Researcher: The target is the cysteine-rich VLP domain-containing protein from Eubacteriales.

Target sequence: MNVCKRCLLSRMSAEAFQNIKENIELIPDEKKADEALYKKRLEICTECDCLINGMCSKCGCFVEMRAAFAVSRCPHENKLW

Starting minibinder: MTLLEVLRMVLRFLEEIPSEEGVNRIKIRLGKINDDKVRLAYTVIEAGDYNYEDIVSLLRKMIRRAESQ

Predicted starting complex, target first:
Amino acid sequence: MNVCKRCLLSRMSAEAFQNIKENIELIPDEKKADEALYKKRLEICTECDCLINGMCSKCGCFVEMRAAFAVSRCPHENKLW
Amino acid sequence: MTLLEVLRMVLRFLEEIPSEEGVNRIKIRLGKINDDKVRLAYTVIEAGDYNYEDIVSLLRKMIRRAESQ
């Protein structure tokens, strides 16, 4: 399943992608977005015009990692999530 | 630079200024750099809790994982 279409199209390095996935596992459970919230956030980011090379242009964060933090909020002024 | 080298540098900086001020300062410094490993460290600091202890705890875990590879 394609987790992030724009990430695939932008040719995000395999190393960067793997590092993100492995380090999400290290986030303490109480700080980690549950699976439903995480996938909803990523669906929103996937359709957002600010997504460039796996990063949001508003903050310069890898969206796959930022979305995994429960306390995080979308950096867009409209707060898309 | 490797991810491990970036993470060690960031942790060292935070240990020298062990406070929210140190977290804010390193975040500003990292925000200017367009290297994928730096952007990952920046994401952890920017997206996580500003609390110094929580950020340092996560950075230490990331470093231990990287050292075991």

All structures and binding effects discussed here are computed, not measured.

Step 1 changes binder Leu40 to Phe and Thr43 to Gly in helix 3. The leucine touches target Asn19, Phe62 and Met65; the threonine meets target Cys61, Met65 and Arg66 and hydrogen-bonds to the Phe62 backbone. Is predicted binding gained or reduced?

Modeller: Greatly reduced, so the start remains our reference. Phe40 reaches target Ile20, Asn23 and Met65, but Gly43 makes little contact. Losing threonine's packing and hydrogen bond may be costly.

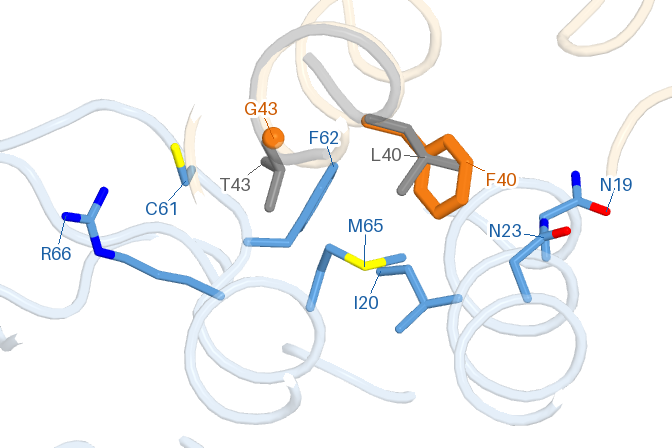
Leu40 to Phe and Thr43 to Gly near target Phe62 and Met65, with old side chains gray, new ones orange and target residues blue. Dashes in these pictures mark polar contacts in a single prediction; only those that persist from model to model count as bonds in the text.

Researcher: Step 2 changes Leu58 to Val and Met62 to Leu in helix 4. Leu58 rests on target Leu26, Ile27 and Phe69, and Met62 on Asn23 and Leu26. Is this variant predicted to bind more tightly than the reference?

Modeller: No, far less tightly. Leu62 keeps methionine's partners, but Val58 has no lasting contact, probably being too short to reach that hydrophobic patch.

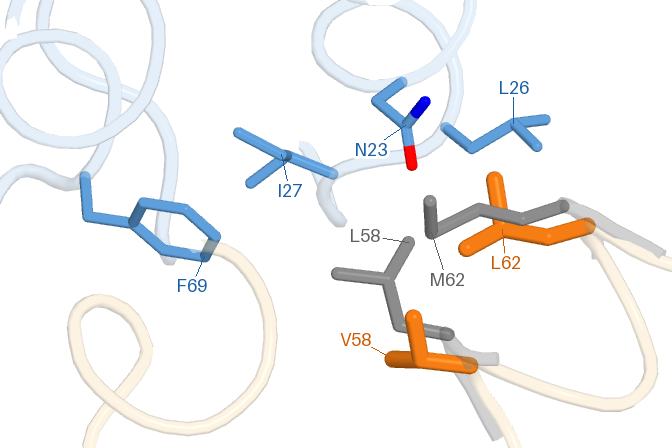
Leu58 to Val and Met62 to Leu near target Asn23, Leu26, Ile27 and Phe69.

Researcher: Step 3 changes Leu40 to Val, beside target Asn19, Phe62 and Met65, and Met62 to Gln, beside target Asn23 and Leu26. Does this reduce predicted affinity?

Modeller: Yes, sharply. Val40 loses target Asn19, while Gln62 hydrogen-bonds to Asn23. That bond may not repay the loss of nonpolar surface.

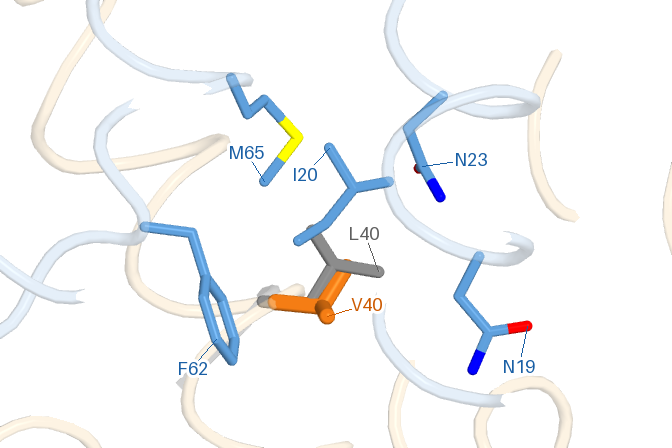
Leu40 to Val near target Asn19, Phe62 and Met65.

Researcher: Step 4 changes Asp36 to Phe and Ala47 to Gly in helix 3. The aspartate touches target Phe62, the alanine Arg66 and Phe69. Does stronger modelled binding result?

Modeller: Yes, and this becomes the reference. Phe36 spans target Ala16, Asn19 and Phe62, and the Gly47 backbone hydrogen-bonds to target Ser72. A ring plausibly suits that largely nonpolar patch better than a charge, though either change could contribute.

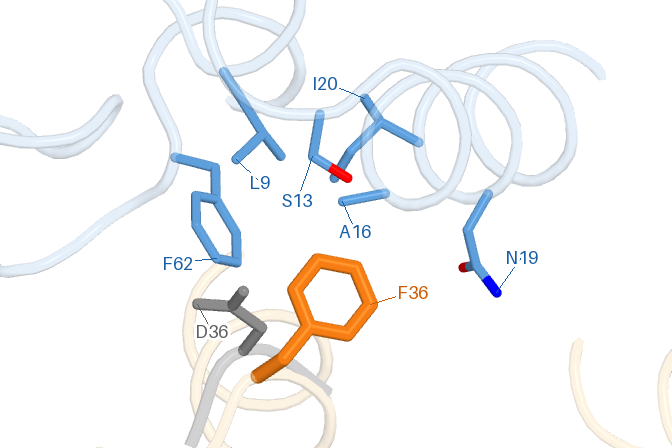
Asp36 to Phe near target Ala16, Asn19 and Phe62.

Researcher: Step 5 changes Leu7 to Ala in helix 1 and Ser68 to Ala in helix 4. Neither residue consistently touches the target. Would you expect this to destabilise the complex?

Modeller: Yes, it is likely much less stable. Neither alanine makes contact, yet binder Leu58 loses target Ile27 and Phe69. Perhaps Leu7 supports the binder's fold.

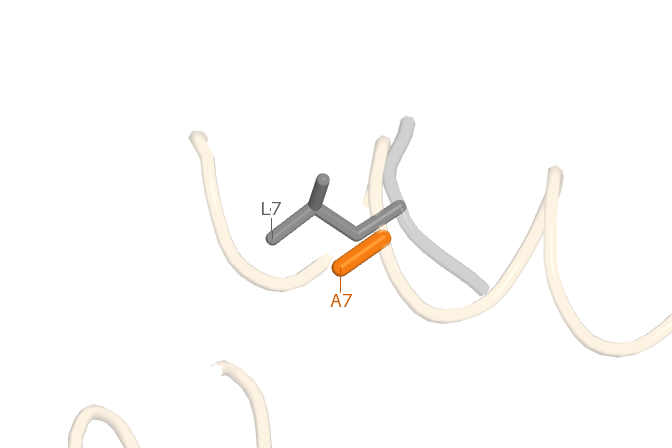
Leu7 to Ala, with no target residue close enough to draw.

Researcher: Step 6 changes Glu20 to Ser, Gly48 to Leu and Lys61 to Arg, in helices 2, 3 and 4. Glu20 is off the interface, Gly48 grazes target Phe69 and Val71, and Lys61 touches target Leu26. Briefly, the predicted effect on binding?

Modeller: It improves, and all three carry forward. Leu48 covers target Phe69, Arg61 adds a hydrogen bond to the target's Leu26 backbone, and Ser20 has no partner. Either new interaction might explain the gain.

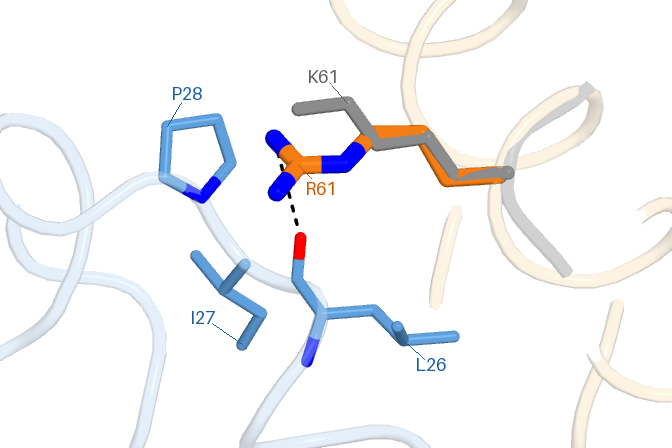
Lys61 to Arg near target Leu26, Ile27 and Pro28.

Researcher: Step 7 changes Phe36 to Leu, at target Ala16 and Phe62, and Met62 to Gln, at target Asn23 and Leu26. Is computed binding gained or reduced?

Modeller: Much reduced. Leu36 loses target Ala16, and Gln62 again bonds to Asn23. Both glutamine variants fare poorly, hinting that polarity is unwelcome there, but neither isolates it.

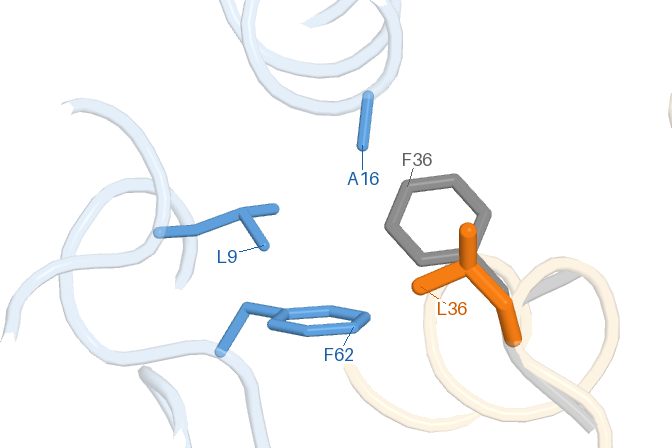
Phe36 to Leu near target Leu9, Ala16 and Phe62.

Researcher: Step 8 changes Tyr42 to Asn and Gly47 to Phe in helix 3. The tyrosine lies against target Cys61; the glycine skims Arg66, Phe69, Val71 and Ser72. Is tighter binding predicted?

Modeller: No, far weaker. Asn42 bonds to the target's Gly60 backbone, and Phe47 meets target Phe69 and Ser72. Binder Glu46 loses its salt bridge to target Arg66, possibly crowded by the new ring.

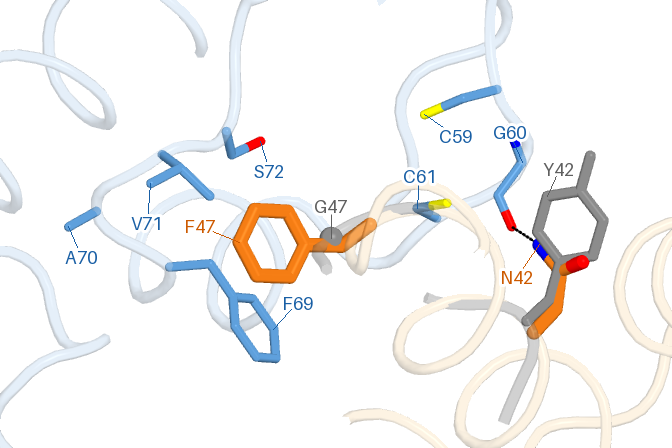
Tyr42 to Asn and Gly47 to Phe near target Gly60, Cys61, Phe69 and Ser72.

Researcher: Step 9 changes Leu40 to Phe and Val44 to Trp in helix 3. The leucine touches target Met65; the valine only brushes Met65 and Phe69. Does predicted affinity fall?

Modeller: Yes, steeply. Phe40 keeps target Met65, and Trp44 reaches Asn23, Ile27, Met65 and Phe69. But binder Leu58 and Met62 lose target Ile27 and Asn23 respectively, suggesting that the bulk displaces existing packing.

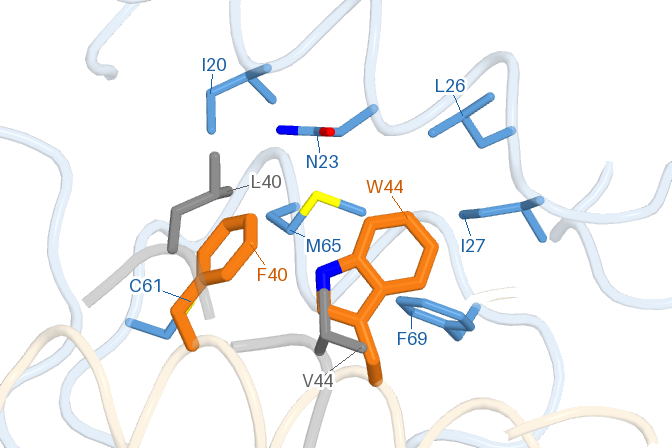
Leu40 to Phe and Val44 to Trp near target Asn23, Ile27, Met65 and Phe69.

Researcher: Step 10 changes Leu48 to Phe, at target Phe69, and Arg61 to Phe, where arginine bonds to the target's Leu26 backbone. Does this strengthen modelled binding?

Modeller: No, it weakens greatly. Phe48 touches target Phe69 and Val71, and Phe61 moves to target Pro28. The hydrogen bond disappears, as does binder Asp54's salt bridge to target Lys31, and these losses probably outweigh the new packing.

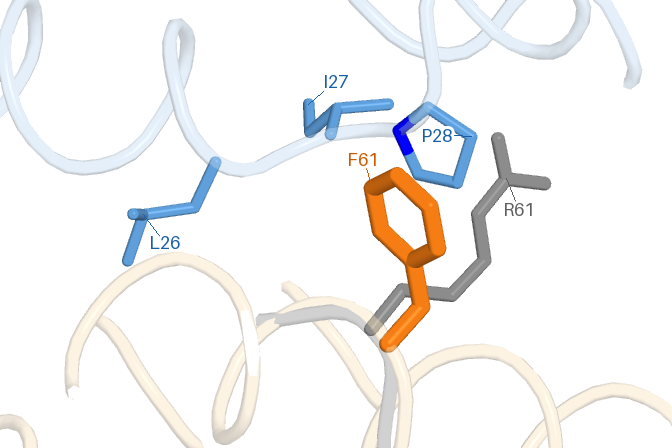
Arg61 to Phe near target Leu26 and Pro28, with the old binder overlaid on the new pose.

Researcher: Step 11 changes Phe36 to Tyr, Thr43 to Tyr and Arg65 to His. Phe36 touches target Ala16 and Phe62, Thr43 bonds to the target's Phe62 backbone, and Arg65, in helix 4, pairs with target Glu22. Would you expect destabilisation?

Modeller: Yes, the complex is likely less stable. Tyr36 trades target Ala16 for Met55, Tyr43 bonds to the target's Cys59 backbone instead, and His65 replaces the salt bridge with a hydrogen bond. Any of these could contribute.

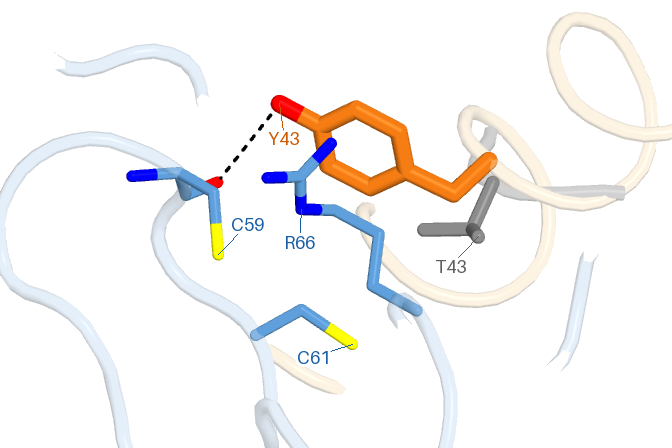
Thr43 to Tyr near target Cys59, Cys61 and Arg66, with the old binder overlaid on the new pose.

Researcher: Step 12 changes Met62 to Phe, at target Asn23 and Leu26, and the terminal Gln69 to Val, where glutamine grazes target Glu22. Briefly, what happens to predicted binding?

Modeller: It is badly impaired. The new ring adds target Met65, while Val69 has no steady partner. Binder Phe36 and Arg39 lose some contacts, so a rigid ring may fit less well than flexible methionine.

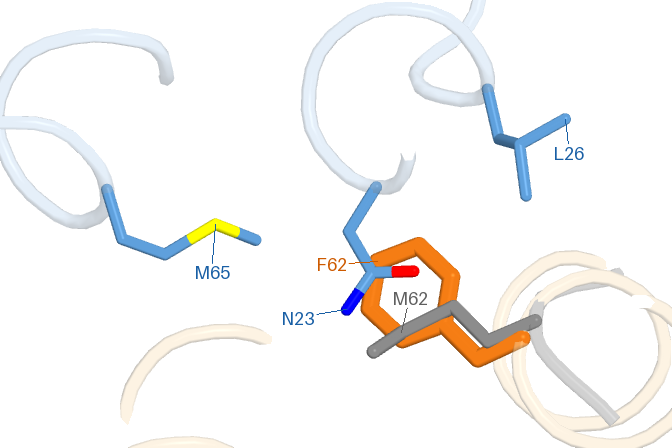
Met62 to Phe near target Asn23, Leu26 and Met65.

Researcher: Step 13 changes Asn34 to Arg, at a loop position without target contact, and Tyr42 to His, at target Cys61. Is predicted binding gained or reduced?

Modeller: Gained, making this the reference. His42 hydrogen-bonds to the target's Cys59 backbone, while Arg34 finds no steady partner. The bond may help, but its effect is not separated from that of the added charge.

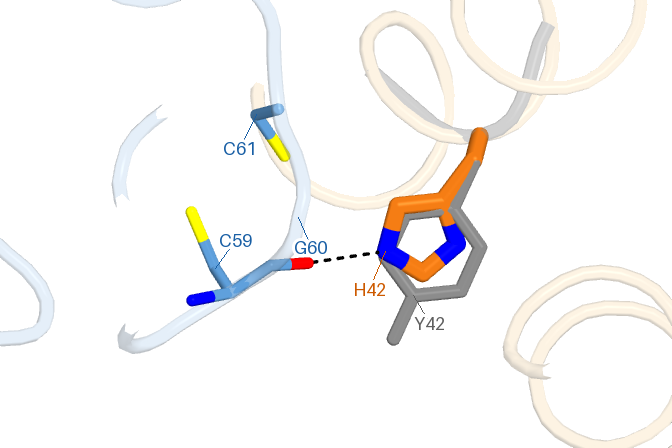
Tyr42 to His near target Cys59, Gly60 and Cys61.

Researcher: Step 14 changes Phe36 to Asp, Val38 to Ala and Gly47 to Ala in helix 3. Phe36 covers target Ala16, Asn19, Ile20 and Phe62; the others make little or no contact. Is this variant expected to bind more tightly?

Modeller: No, less tightly. Asp36 bonds to target Ser13 but loses Asn19 and Ile20, while Ala47 touches target Arg66 and Phe69. Removing the ring is a plausible cause.

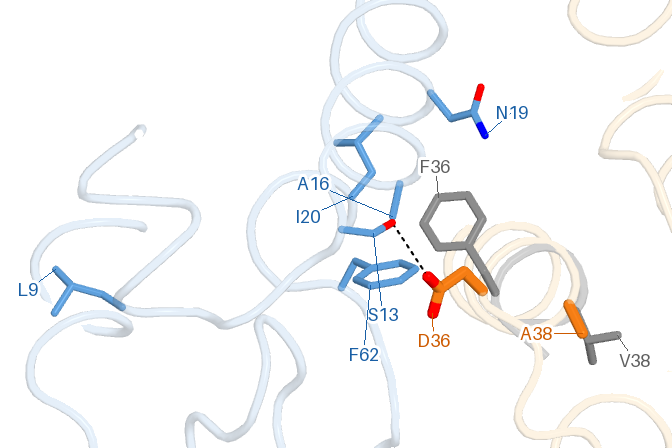
Phe36 to Asp and Val38 to Ala, with target Ser13, Ala16, Ile20 and Phe62.

Researcher: Step 15 changes Val23 to Pro and Lys32 to Arg, both in helix 2 and lacking steady target contact. Does this lower computed affinity?

Modeller: Yes, it does. Neither new residue engages the target, yet binder Phe36 loses target Ala16, Asn19 and Ile20. Proline may distort its helix, though the contacts do not establish a cause.

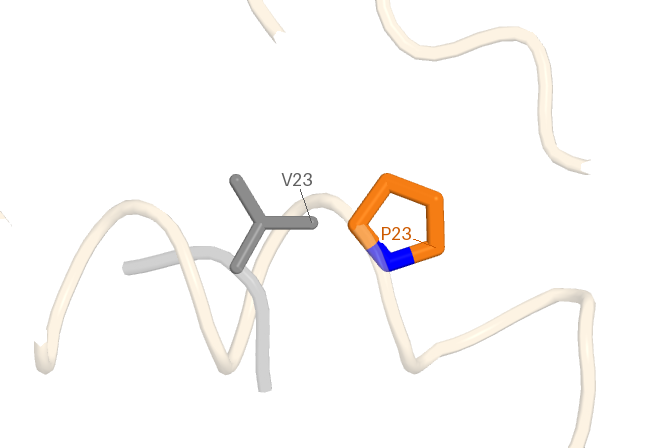
Val23 to Pro, with no target residue close enough to draw.

Researcher: Step 16 changes Glu46 to Asp and Leu58 to Trp. The glutamate touches target Cys61 and pairs with Arg66; the leucine sits on target Leu26, Ile27 and Phe69. Does stronger predicted binding result?

Modeller: No, much weaker. Asp46 keeps both interactions, but Trp58 shifts to target Asn23 and Leu26. Like valine, it loses Ile27 and Phe69, suggesting a leucine-sized site.

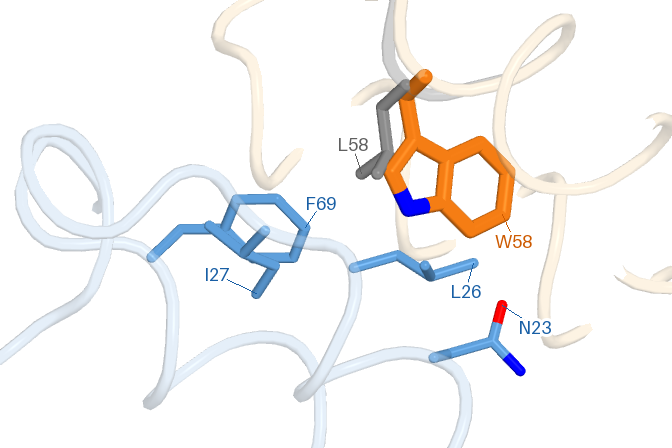
Leu58 to Trp near target Asn23, Leu26, Ile27 and Phe69.

Researcher: Step 17 changes Leu3 to Trp, in helix 1, and His42 to Arg. The leucine grazes target Asn19 and Asn23; the histidine bonds to the target's Cys59 backbone. Would you expect a less stable complex?

Modeller: Yes, likely far less stable. Trp3 bonds to target Asn23 and Arg42 keeps the Cys59 bond, so that bond alone seems insufficient. Binder Thr43 loses its bond to the target backbone, which may matter more.

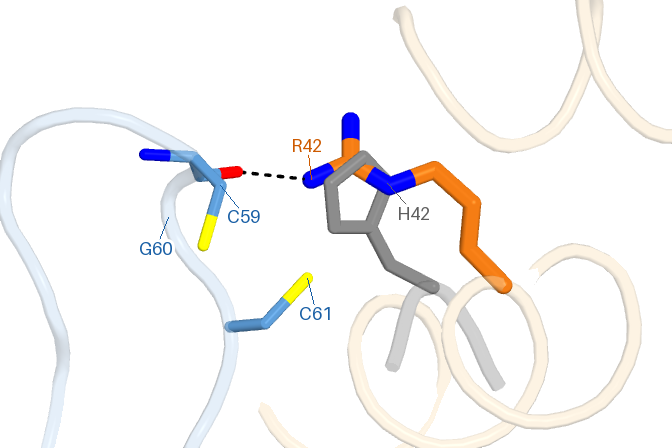
His42 to Arg near target Cys59, Gly60 and Cys61.

Researcher: Step 18 changes Phe36 to Asp, at target Ala16, Asn19, Ile20 and Phe62, and Val38 to Ala, off the interface. Briefly, the effect on modelled binding?

Modeller: It is impaired. Asp36 only brushes target Met55, Gly60 and Phe62. This pair therefore hurts even without Gly47 to Ala, probably through lost aromatic packing.

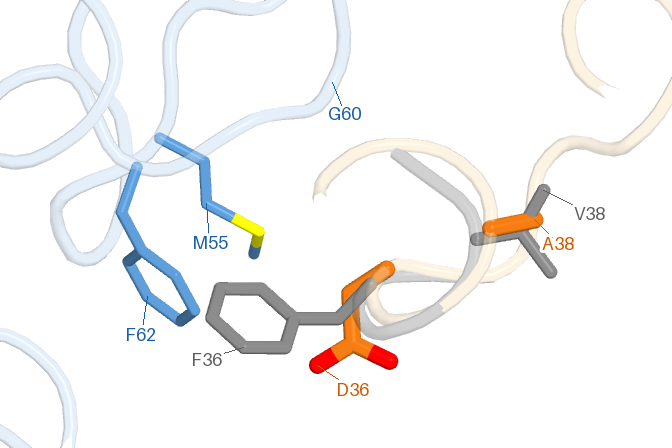
Phe36 to Asp and Val38 to Ala with target Met55, Gly60 and Phe62, the old binder overlaid on the new pose.

Researcher: Which design is best overall?

Modeller: The one from step 13, which also carries the changes from steps 4 and 6. It is predicted to bind far better than the start, with a confidently modelled interface.

Final sequence: MTLLEVLRMVLRFLEEIPSSEGVNRIKIRLGKIRDFKVRLAHTVIEGLDYNYEDIVSLLRRMIRRAESQ

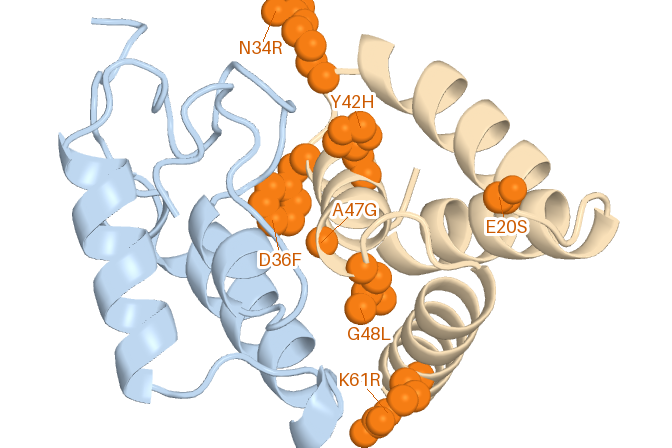
The final complex, with the target pale blue, the binder pale orange and side chains that differ from the start as orange spheres.

Researcher: What does this target want from a binder?

Modeller: Changes come in groups, so individual preferences are inferred. On helix 3, the predictions favor Phe36 over target Ala16, Asn19, Ile20 and Phe62, and leucines at 40 and 48 against target Met65 and Phe69. Binder Arg39, His42 and Thr43 supply hydrogen bonds to the target backbone at Gly60, Cys59 and Phe62. Acidic Glu46 pairs with target Arg66, and position 47 stays small.

On helix 4, they favor Leu58 on target Leu26, Ile27 and Phe69, with flexible, nonpolar Met62 alongside. Charged residues border this patch: Asp54 meets target Lys31, Arg61 the target's Leu26 backbone, and Arg65 target Glu22 and Glu25.

They disfavor designs that shrink or enlarge binder residues 40, 43 and 58, put large rings at 44, 47 or 62, or give up Phe36. Away from the interface, they also count against trimming Leu7 or placing proline in helix 2.